# Fitting an antibody to an archaeal PRC-barrel protein

This site on an archaeal PRC-barrel domain-containing protein mixes aromatic rings and aliphatic side chains with charged and polar groups. A binder must cover the greasy surface while compensating those groups for the water they lose.

Target: MTDMRSDELRSRPVILPDGRVLGMVHDAIVDVESTSITHLFVTSPPPQIVEDSIHIAIPWRWVRSIGDVVVLRWFPQTPIPKSR

Starting antibody Fv: VH: QVQLQQSGPELVRPGVSVKISCKGSGHTFTDYTMHWVRQSHVKSLEWIGVIYPFDGVANYNQRFKGKATMTVDKSSSTAYLELARLTSEDSAIYYCSRSRFLAIGSLDYWGQGTTLTVSS VL: DIMLTQSPLSLPVSLGDQASISCRSSQGYSAELSSLLSEWYLQKPGQSPKLLIYKASSRASGVPDRFSGSGSGTDFILKISRVEAEDLGVYYCFQASPTSSTFGGGTKLEIK

Modelled complex:
Amino acid sequence: MTDMRSDELRSRPVILPDGRVLGMVHDAIVDVESTSITHLFVTSPPPQIVEDSIHIAIPWRWVRSIGDVVVLRWFPQTPIPKSR
Amino acid sequence: QVQLQQSGPELVRPGVSVKISCKGSGHTFTDYTMHWVRQSHVKSLEWIGVIYPFDGVANYNQRFKGKATMTVDKSSSTAYLELARLTSEDSAIYYCSRSRFLAIGSLDYWGQGTTLTVSS
Amino acid sequence: DIMLTQSPLSLPVSLGDQASISCRSSQGYSAELSSLLSEWYLQKPGQSPKLLIYKASSRASGVPDRFSGSGSGTDFILKISRVEAEDLGVYYCFQASPTSSTFGGGTKLEIK
């Protein structure tokens, strides 16, 4: 199913609270029952922020605002380690 | 090295609740997410849900809403799975497993499993 | 929810044979996203499951190159080029999701 939200979110930059760019929205993940976005999928984020540039899903609850960019209200201190 | 150590086997009567623990070591607990998976003879592997230790929020498989409650204690690096109103259909091996923070899958380390037997 | 159907349910082999296990999902994200979220696990007797393949075709650490994964959209395949004794067990396909991750029903690889 095409998401009930348009694909307008795709390719918008995701901005961390400190102003750094996490990457671009690849897709929105929607809960079928509630028809609400649950996560934003970001592919290949910068390795300086996410080790090995692994693909990540940002919980929707972390989004502060959406406009020309997506601004997060908070994000863990980076980088996110691959393992210890 | 990374280890996920689960609490021991449980033999309980129907109708009660049980709480299974999963203690992580060898990694920073809040840098990973914790998943719960059960395995029964009838339905094989079933994903119960995921909990984000960073903020304590859980996402549940719809089939387990109302049955399962996941929590974490960051200070002890321990995740918990509580199962309510147990029936014989809840008899299974329950595993905890981790994935890298915000990764969707890639369950790279698993606990040894906790066997739950619900019998009258 | 996504349903995953594995075939075959049981796969008897001789050591050294090639083996092929398929997994079909009832629904998918886009073909690209579905591949990024497709995984395979092996559970050997008496052990916890172990990740073999993620992102449809990437081998996890320590997994021999005789294991290969492929596929996109709704159809995924795991191949073992030469089956060894340590490969015996139950193979599960998996579609990762932050809210509705799903395992297939399993395929038992066993000696003929």

H: and L: mark the binder's heavy and light chains, each numbered sequentially; unprefixed residues belong to the target. All structures and effects on binding are computed predictions, not measurements. Each trial modifies the incumbent, the best design so far.

## 1. H:Y52E/H:F101Y/L:P98S

H:Tyr52 hydrogen-bonds to His39 and rests on Pro59. H:Phe101 touches Trp62, Pro76 and Ile80, while L:Pro98 meets Ile29 and His39.

The variant is predicted to bind far worse and is discarded. No reliable pose emerges, so the damage cannot be traced to one mutation.

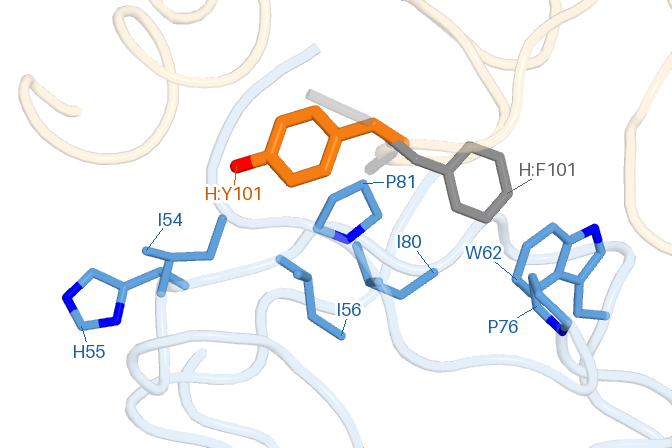
H:F101Y near Trp62, Pro76 and Ile80, with the old side chain gray, the new one orange and the target blue. Here and below, any dashes link polar atoms that lie close in one sampled model; the description keeps to bonds found in a majority of the models.

## 2. H:Y52S/H:D55N/H:A103I

In CDR-H2, H:Tyr52 engages His39, and H:Asp55 forms a salt bridge with Arg61 and a hydrogen bond to Trp62. H:Ala103 grazes Ile54 and His55.

Predicted engagement falls sharply, and the incumbent stays. The pose is uncertain, but removing the tyrosine ring and the negative charge plausibly costs polar contacts.

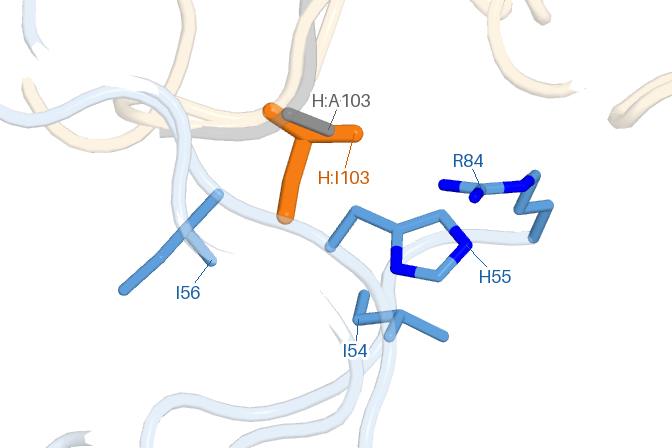
H:A103I beside Ile54, His55 and Ile56.

## 3. H:Y52E/H:L102S/L:L36K

H:Tyr52 bonds to His39, and L:Leu36 covers Phe41 and His55. H:Leu102, in CDR-H3, nestles among Ile56, Pro59, Trp62 and Phe75.

These mutations destabilize the modelled complex and are dropped. H:Ser102 retains a backbone hydrogen bond with Ala57 but packs only against Trp62, while H:Glu52 and L:Lys36 scarcely reach the target. Lost hydrophobic packing is a likely cause.

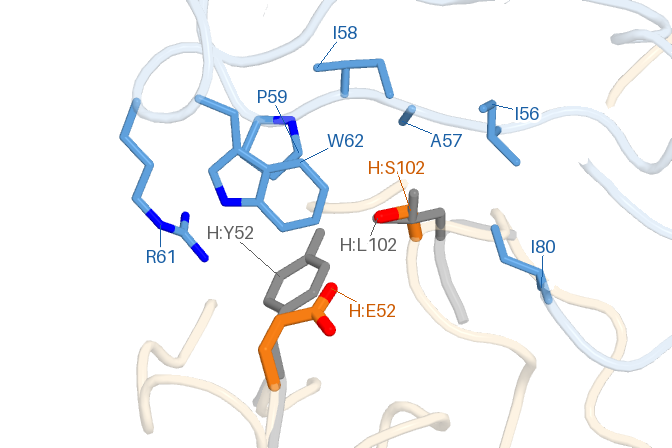
H:L102S and H:Y52E near Ala57, Pro59, Arg61 and Trp62.

## 4. H:F54Y/H:D55S/H:I104A

H:Phe54 lies against Trp62, Trp74 and Pro76, H:Asp55 pairs with Arg61, and H:Ile104 contacts Phe41 and Ala57.

With these mutations, the binder is expected to trail the incumbent badly and is set aside. Without a dependable pose, lost charge and reduced packing are only candidate explanations.

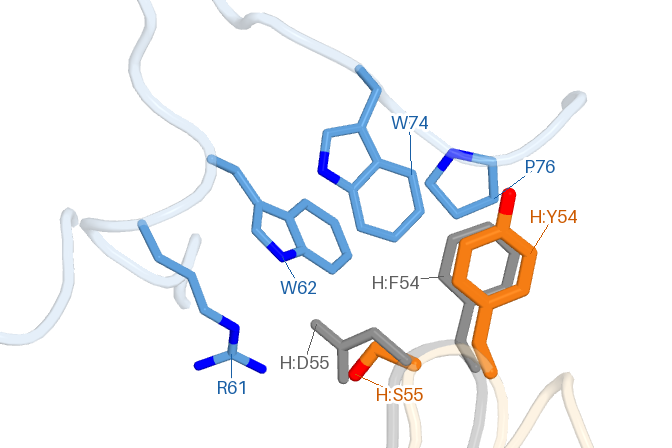
H:F54Y and H:D55S, superposed on the earlier pose, near Arg61, Trp62 and Trp74.

## 5. H:N59T

H:Asn59, in CDR-H2, just brushes His39.

The variant is predicted to bind about as well, and the incumbent stays. Threonine makes no persistent contact, suggesting that neither side chain contributes much.

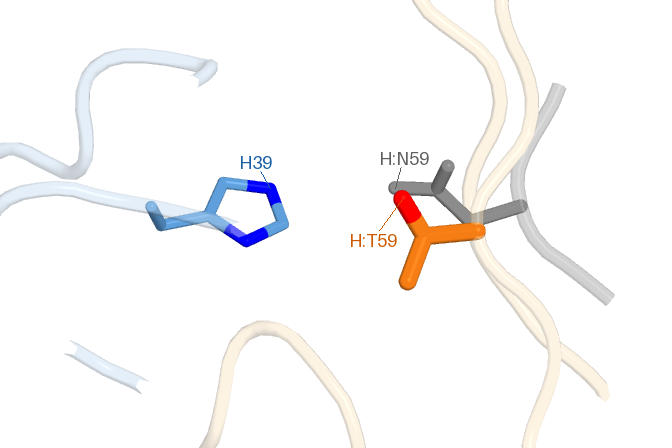
H:N59T beside His39.

## 6. H:F54V/L:S30R/L:S58N

H:Phe54 touches Trp62, Trp74 and Pro76; neither serine has a steady target partner.

Predicted engagement improves, and this variant becomes the incumbent. H:Val54 keeps both tryptophan contacts, while L:Asn58 remains unengaged. L:Arg30 forms a salt bridge with Asp27, although it also lies against the like-charged Arg10. The new ion pair may outweigh that repulsion, but its contribution is not isolated.

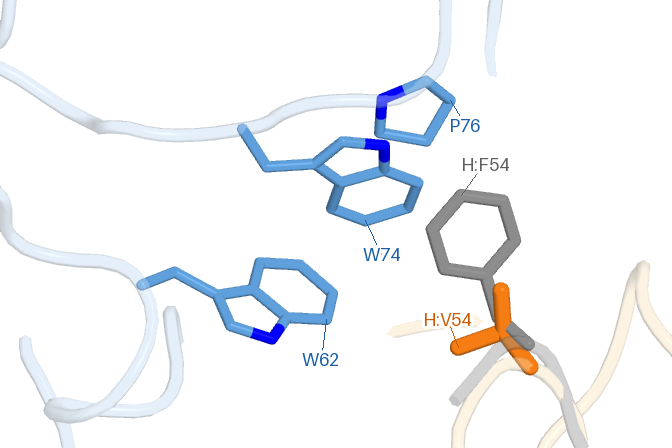
H:F54V near Trp62, Trp74 and Pro76.

## 7. L:L33F

L:Leu33, in CDR-L1, rests on Asp27 and Phe41.

The mutation destabilizes the computed complex and is not kept. The ring meets His26 and Phe41, and neighboring L:Glu32 loses its hydrogen bond to His26. In this setting, the added bulk may displace a useful polar contact.

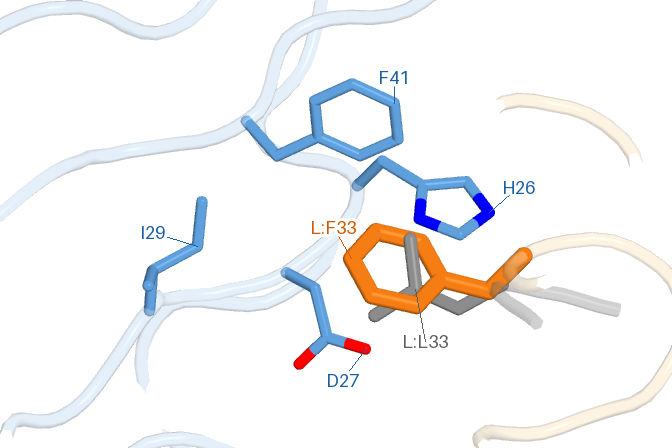
L:L33F among His26, Asp27, Ile29 and Phe41.

## 8. H:D55G

H:Asp55 engages the helical residues Arg61 and Trp62.

With glycine in place, the binder is predicted to fall far below the incumbent, so aspartate stays. No trustworthy pose results. Asparagine and serine also appeared in heavy losses, suggesting that the carboxylate matters, though glycine may additionally loosen the loop.

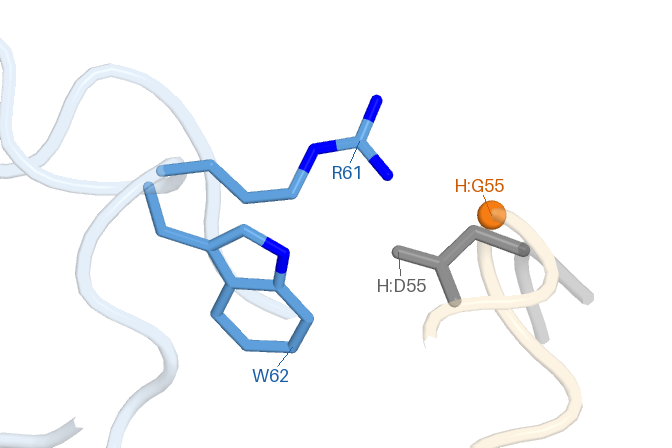
H:D55G beside Arg61 and Trp62.

## 9. H:F101L

H:Phe101 now spans Trp62, Trp74, Pro76 and Ile80.

The variant is predicted to bind better and becomes the incumbent. Leucine touches only Pro76, but H:Asp108 gains a hydrogen bond to Ser83, and H:Arg100 trades its Asp52 salt bridge for a bond to the Ile80 backbone. A smaller side chain may let CDR-H3 settle against the target's C-terminal loop.

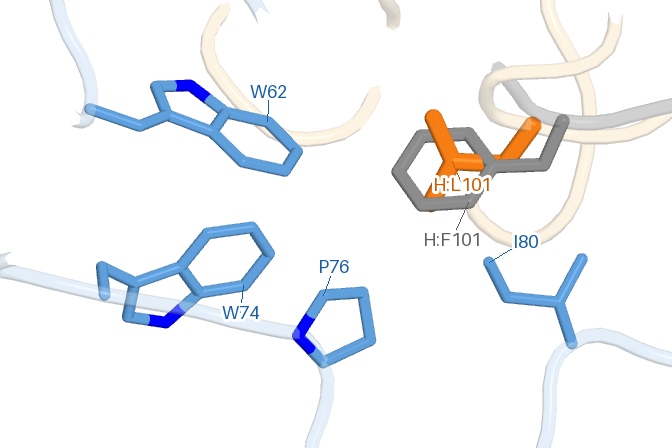
H:F101L near Trp62, Trp74, Pro76 and Ile80.

## 10. H:L102M

H:Leu102 occupies a pocket lined by Ile56, Pro59, Trp62, Phe75 and Ile80.

Predicted engagement is comparable, so leucine stays. Methionine preserves these contacts and adds packing against Ala57, Ile58 and Pro76. The cost of ordering its more flexible chain may cancel the benefit.

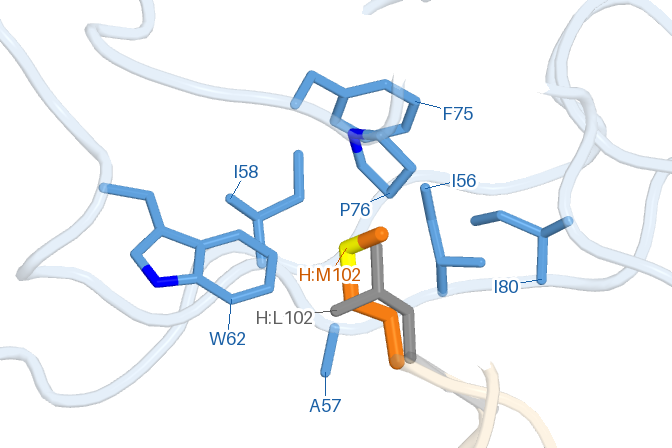
H:L102M among Ile56, Ile58, Trp62 and Phe75.

## 11. L:S61G

L:Ser61, in CDR-L2, makes no lasting target contact.

The mutation leaves modelled stability essentially unchanged and is not adopted. Glycine is likewise unengaged, and H:Leu101 loses contact with Pro76 at no evident cost.

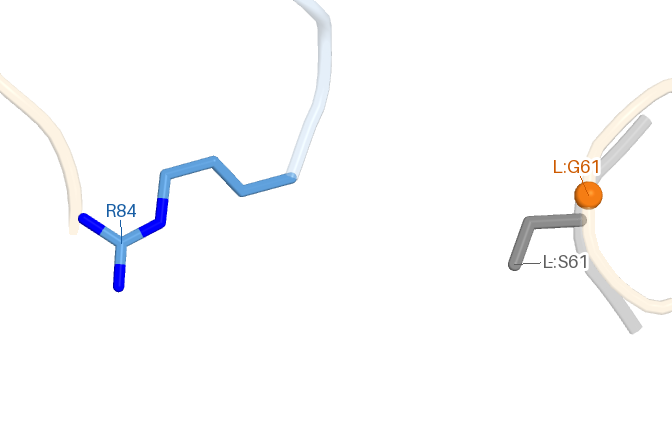
L:S61G shown with Arg84.

## 12. L:P98I

L:Pro98, in CDR-L3, sits against the strand residues Ile29 and His39.

With isoleucine in place, the binder is expected to underperform the incumbent, so proline stays. Isoleucine keeps both partners and adds Ala57, while H:Leu101 again leaves Pro76. The contacts do not explain the loss; proline's rigidity may help shape the loop.

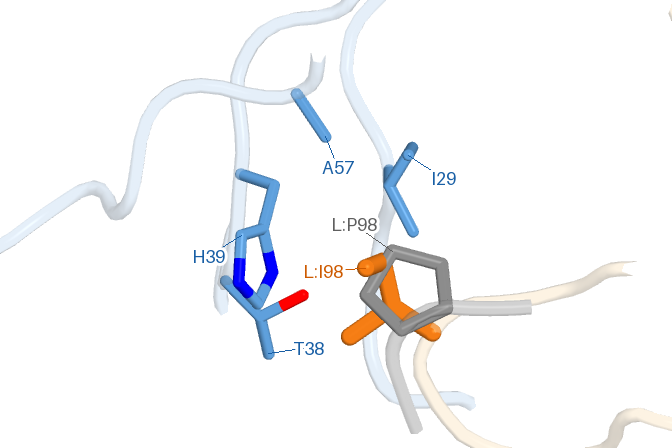
L:P98I near Ile29, His39 and Ala57.

## 13. H:G26E/H:S106L/L:L33F

H:Gly26 and H:Ser106 lack steady target partners, and L:Leu33 touches Asp27 and Phe41.

The variant is predicted to bind better and becomes the incumbent. L:Phe33 keeps both contacts and adds Ile29. Neither new heavy-chain residue engages the target, but H:Tyr32 and H:Arg98 gain hydrogen bonds to the Arg84 backbone, perhaps through loop adjustments. L:L33F alone lost in trial 7, so either its value depends on context or its companions offset its cost.

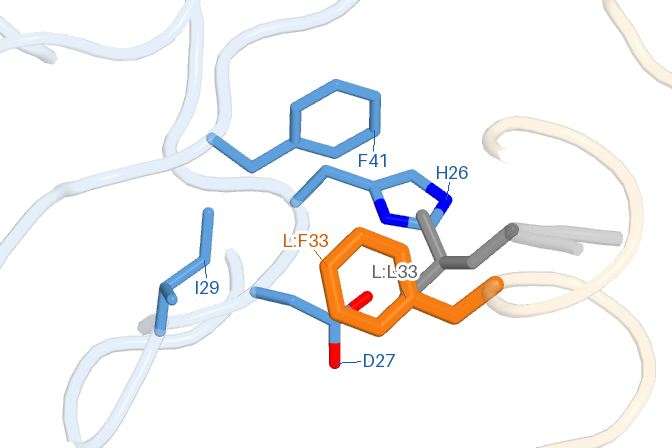
L:L33F beside His26, Asp27, Ile29 and Phe41.

## 14. H:Y52K

H:Tyr52 hydrogen-bonds to His39 and leans on Pro59.

Predicted engagement is reduced, and tyrosine stays. Lysine preserves the Pro59 contact but not the hydrogen bond. Together with the glutamate and serine variants, this suggests that the site favors a ring holding a hydroxyl within reach of His39.

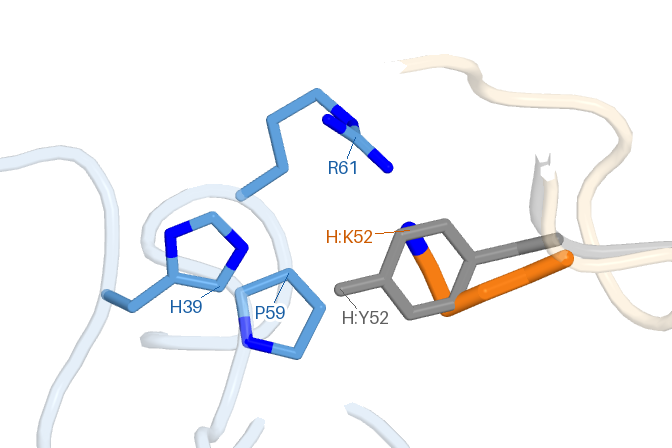
H:Y52K near His39, Pro59 and Arg61.

## 15. H:Y32I/H:N59R/H:L102V

H:Tyr32 bonds to the Arg84 backbone, H:Asn59 grazes His39, and H:Leu102 fills its pocket.

The combination destabilizes the predicted complex and is rejected. H:Arg59 reaches Thr38 and His39, but H:Ile32 disengages, H:Val102 packs only against Ile56 and Trp62, and H:Asp55 loses its Trp62 bond. An underfilled pocket may contribute, as with serine in trial 3.

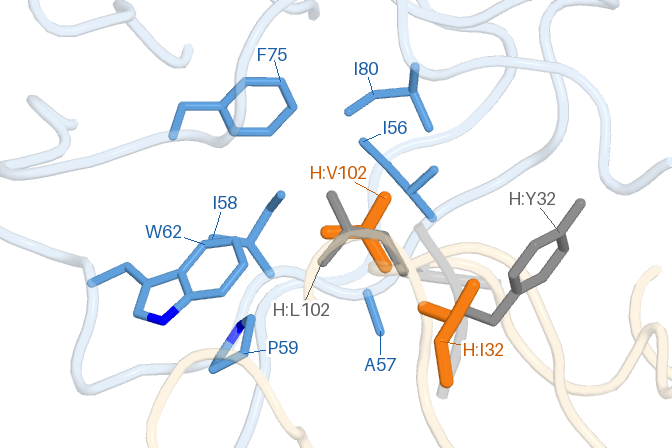
H:L102V and H:Y32I, shown with Ile56, Pro59, Trp62 and Phe75.

## 16. L:E32H/L:F33L/L:P98L

L:Glu32 now only skims His26. L:Phe33 covers Asp27, Ile29 and Phe41, and L:Pro98 meets Ile29 and His39.

With these mutations, the binder is predicted to lag far behind the incumbent, which stays. L:His32 hydrogen-bonds to Asp27, but L:Leu33 retains only Phe41 and L:Leu98 only His39. Uncovering Ile29 may explain part of the loss.

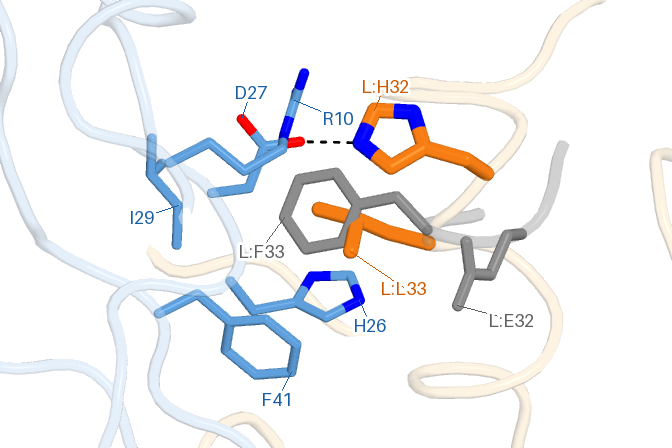
L:F33L and L:E32H near His26, Asp27, Ile29 and Phe41.

## What the target favors

The best design comes from trial 13 and is predicted to bind far better than the start. It carries H:G26E/H:F54V/H:F101L/H:S106L/L:S30R/L:L33F/L:S58N.

Final design: VH: QVQLQQSGPELVRPGVSVKISCKGSEHTFTDYTMHWVRQSHVKSLEWIGVIYPVDGVANYNQRFKGKATMTVDKSSSTAYLELARLTSEDSAIYYCSRSRLLAIGLLDYWGQGTTLTVSS VL: DIMLTQSPLSLPVSLGDQASISCRSSQGYRAEFSSLLSEWYLQKPGQSPKLLIYKASNRASGVPDRFSGSGSGTDFILKISRVEAEDLGVYYCFQASPTSSTFGGGTKLEIK

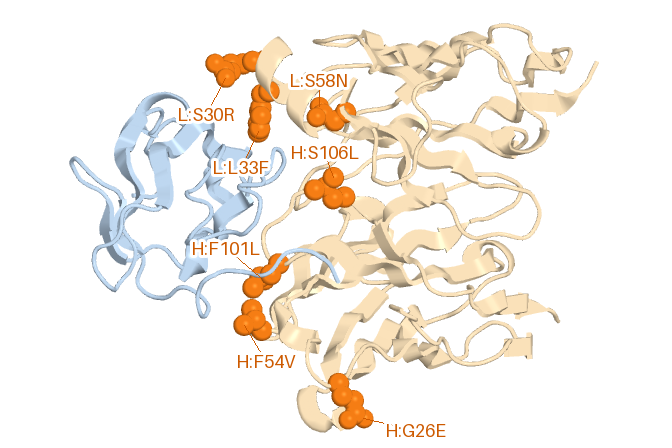
The final complex, with the target pale blue, the binder pale orange and side chains changed from the start as orange spheres.

The predictions favor a hydrophobic CDR-H3 supported by well-placed polar groups. Leucine or methionine at H:102 fills the pocket beside Trp62 while its backbone pairs with Ala57, and leucine suits H:101 better than phenylalanine. H:Ile104 and L:Leu36 cover Phe41. In CDR-H2, single mutations support aspartate at H:55 for Arg61 and Trp62, and tyrosine at H:52 for His39. Proline is preferred at L:98, against Ile29 and His39.

H:Val54, L:Arg30 and L:Phe33 are supported only as parts of combinations. The predictions argue against neutralizing H:Asp55, replacing H:Tyr52 or L:Pro98 and, less directly, shortening H:Leu102. They also discourage adding bulk merely to touch more of the target.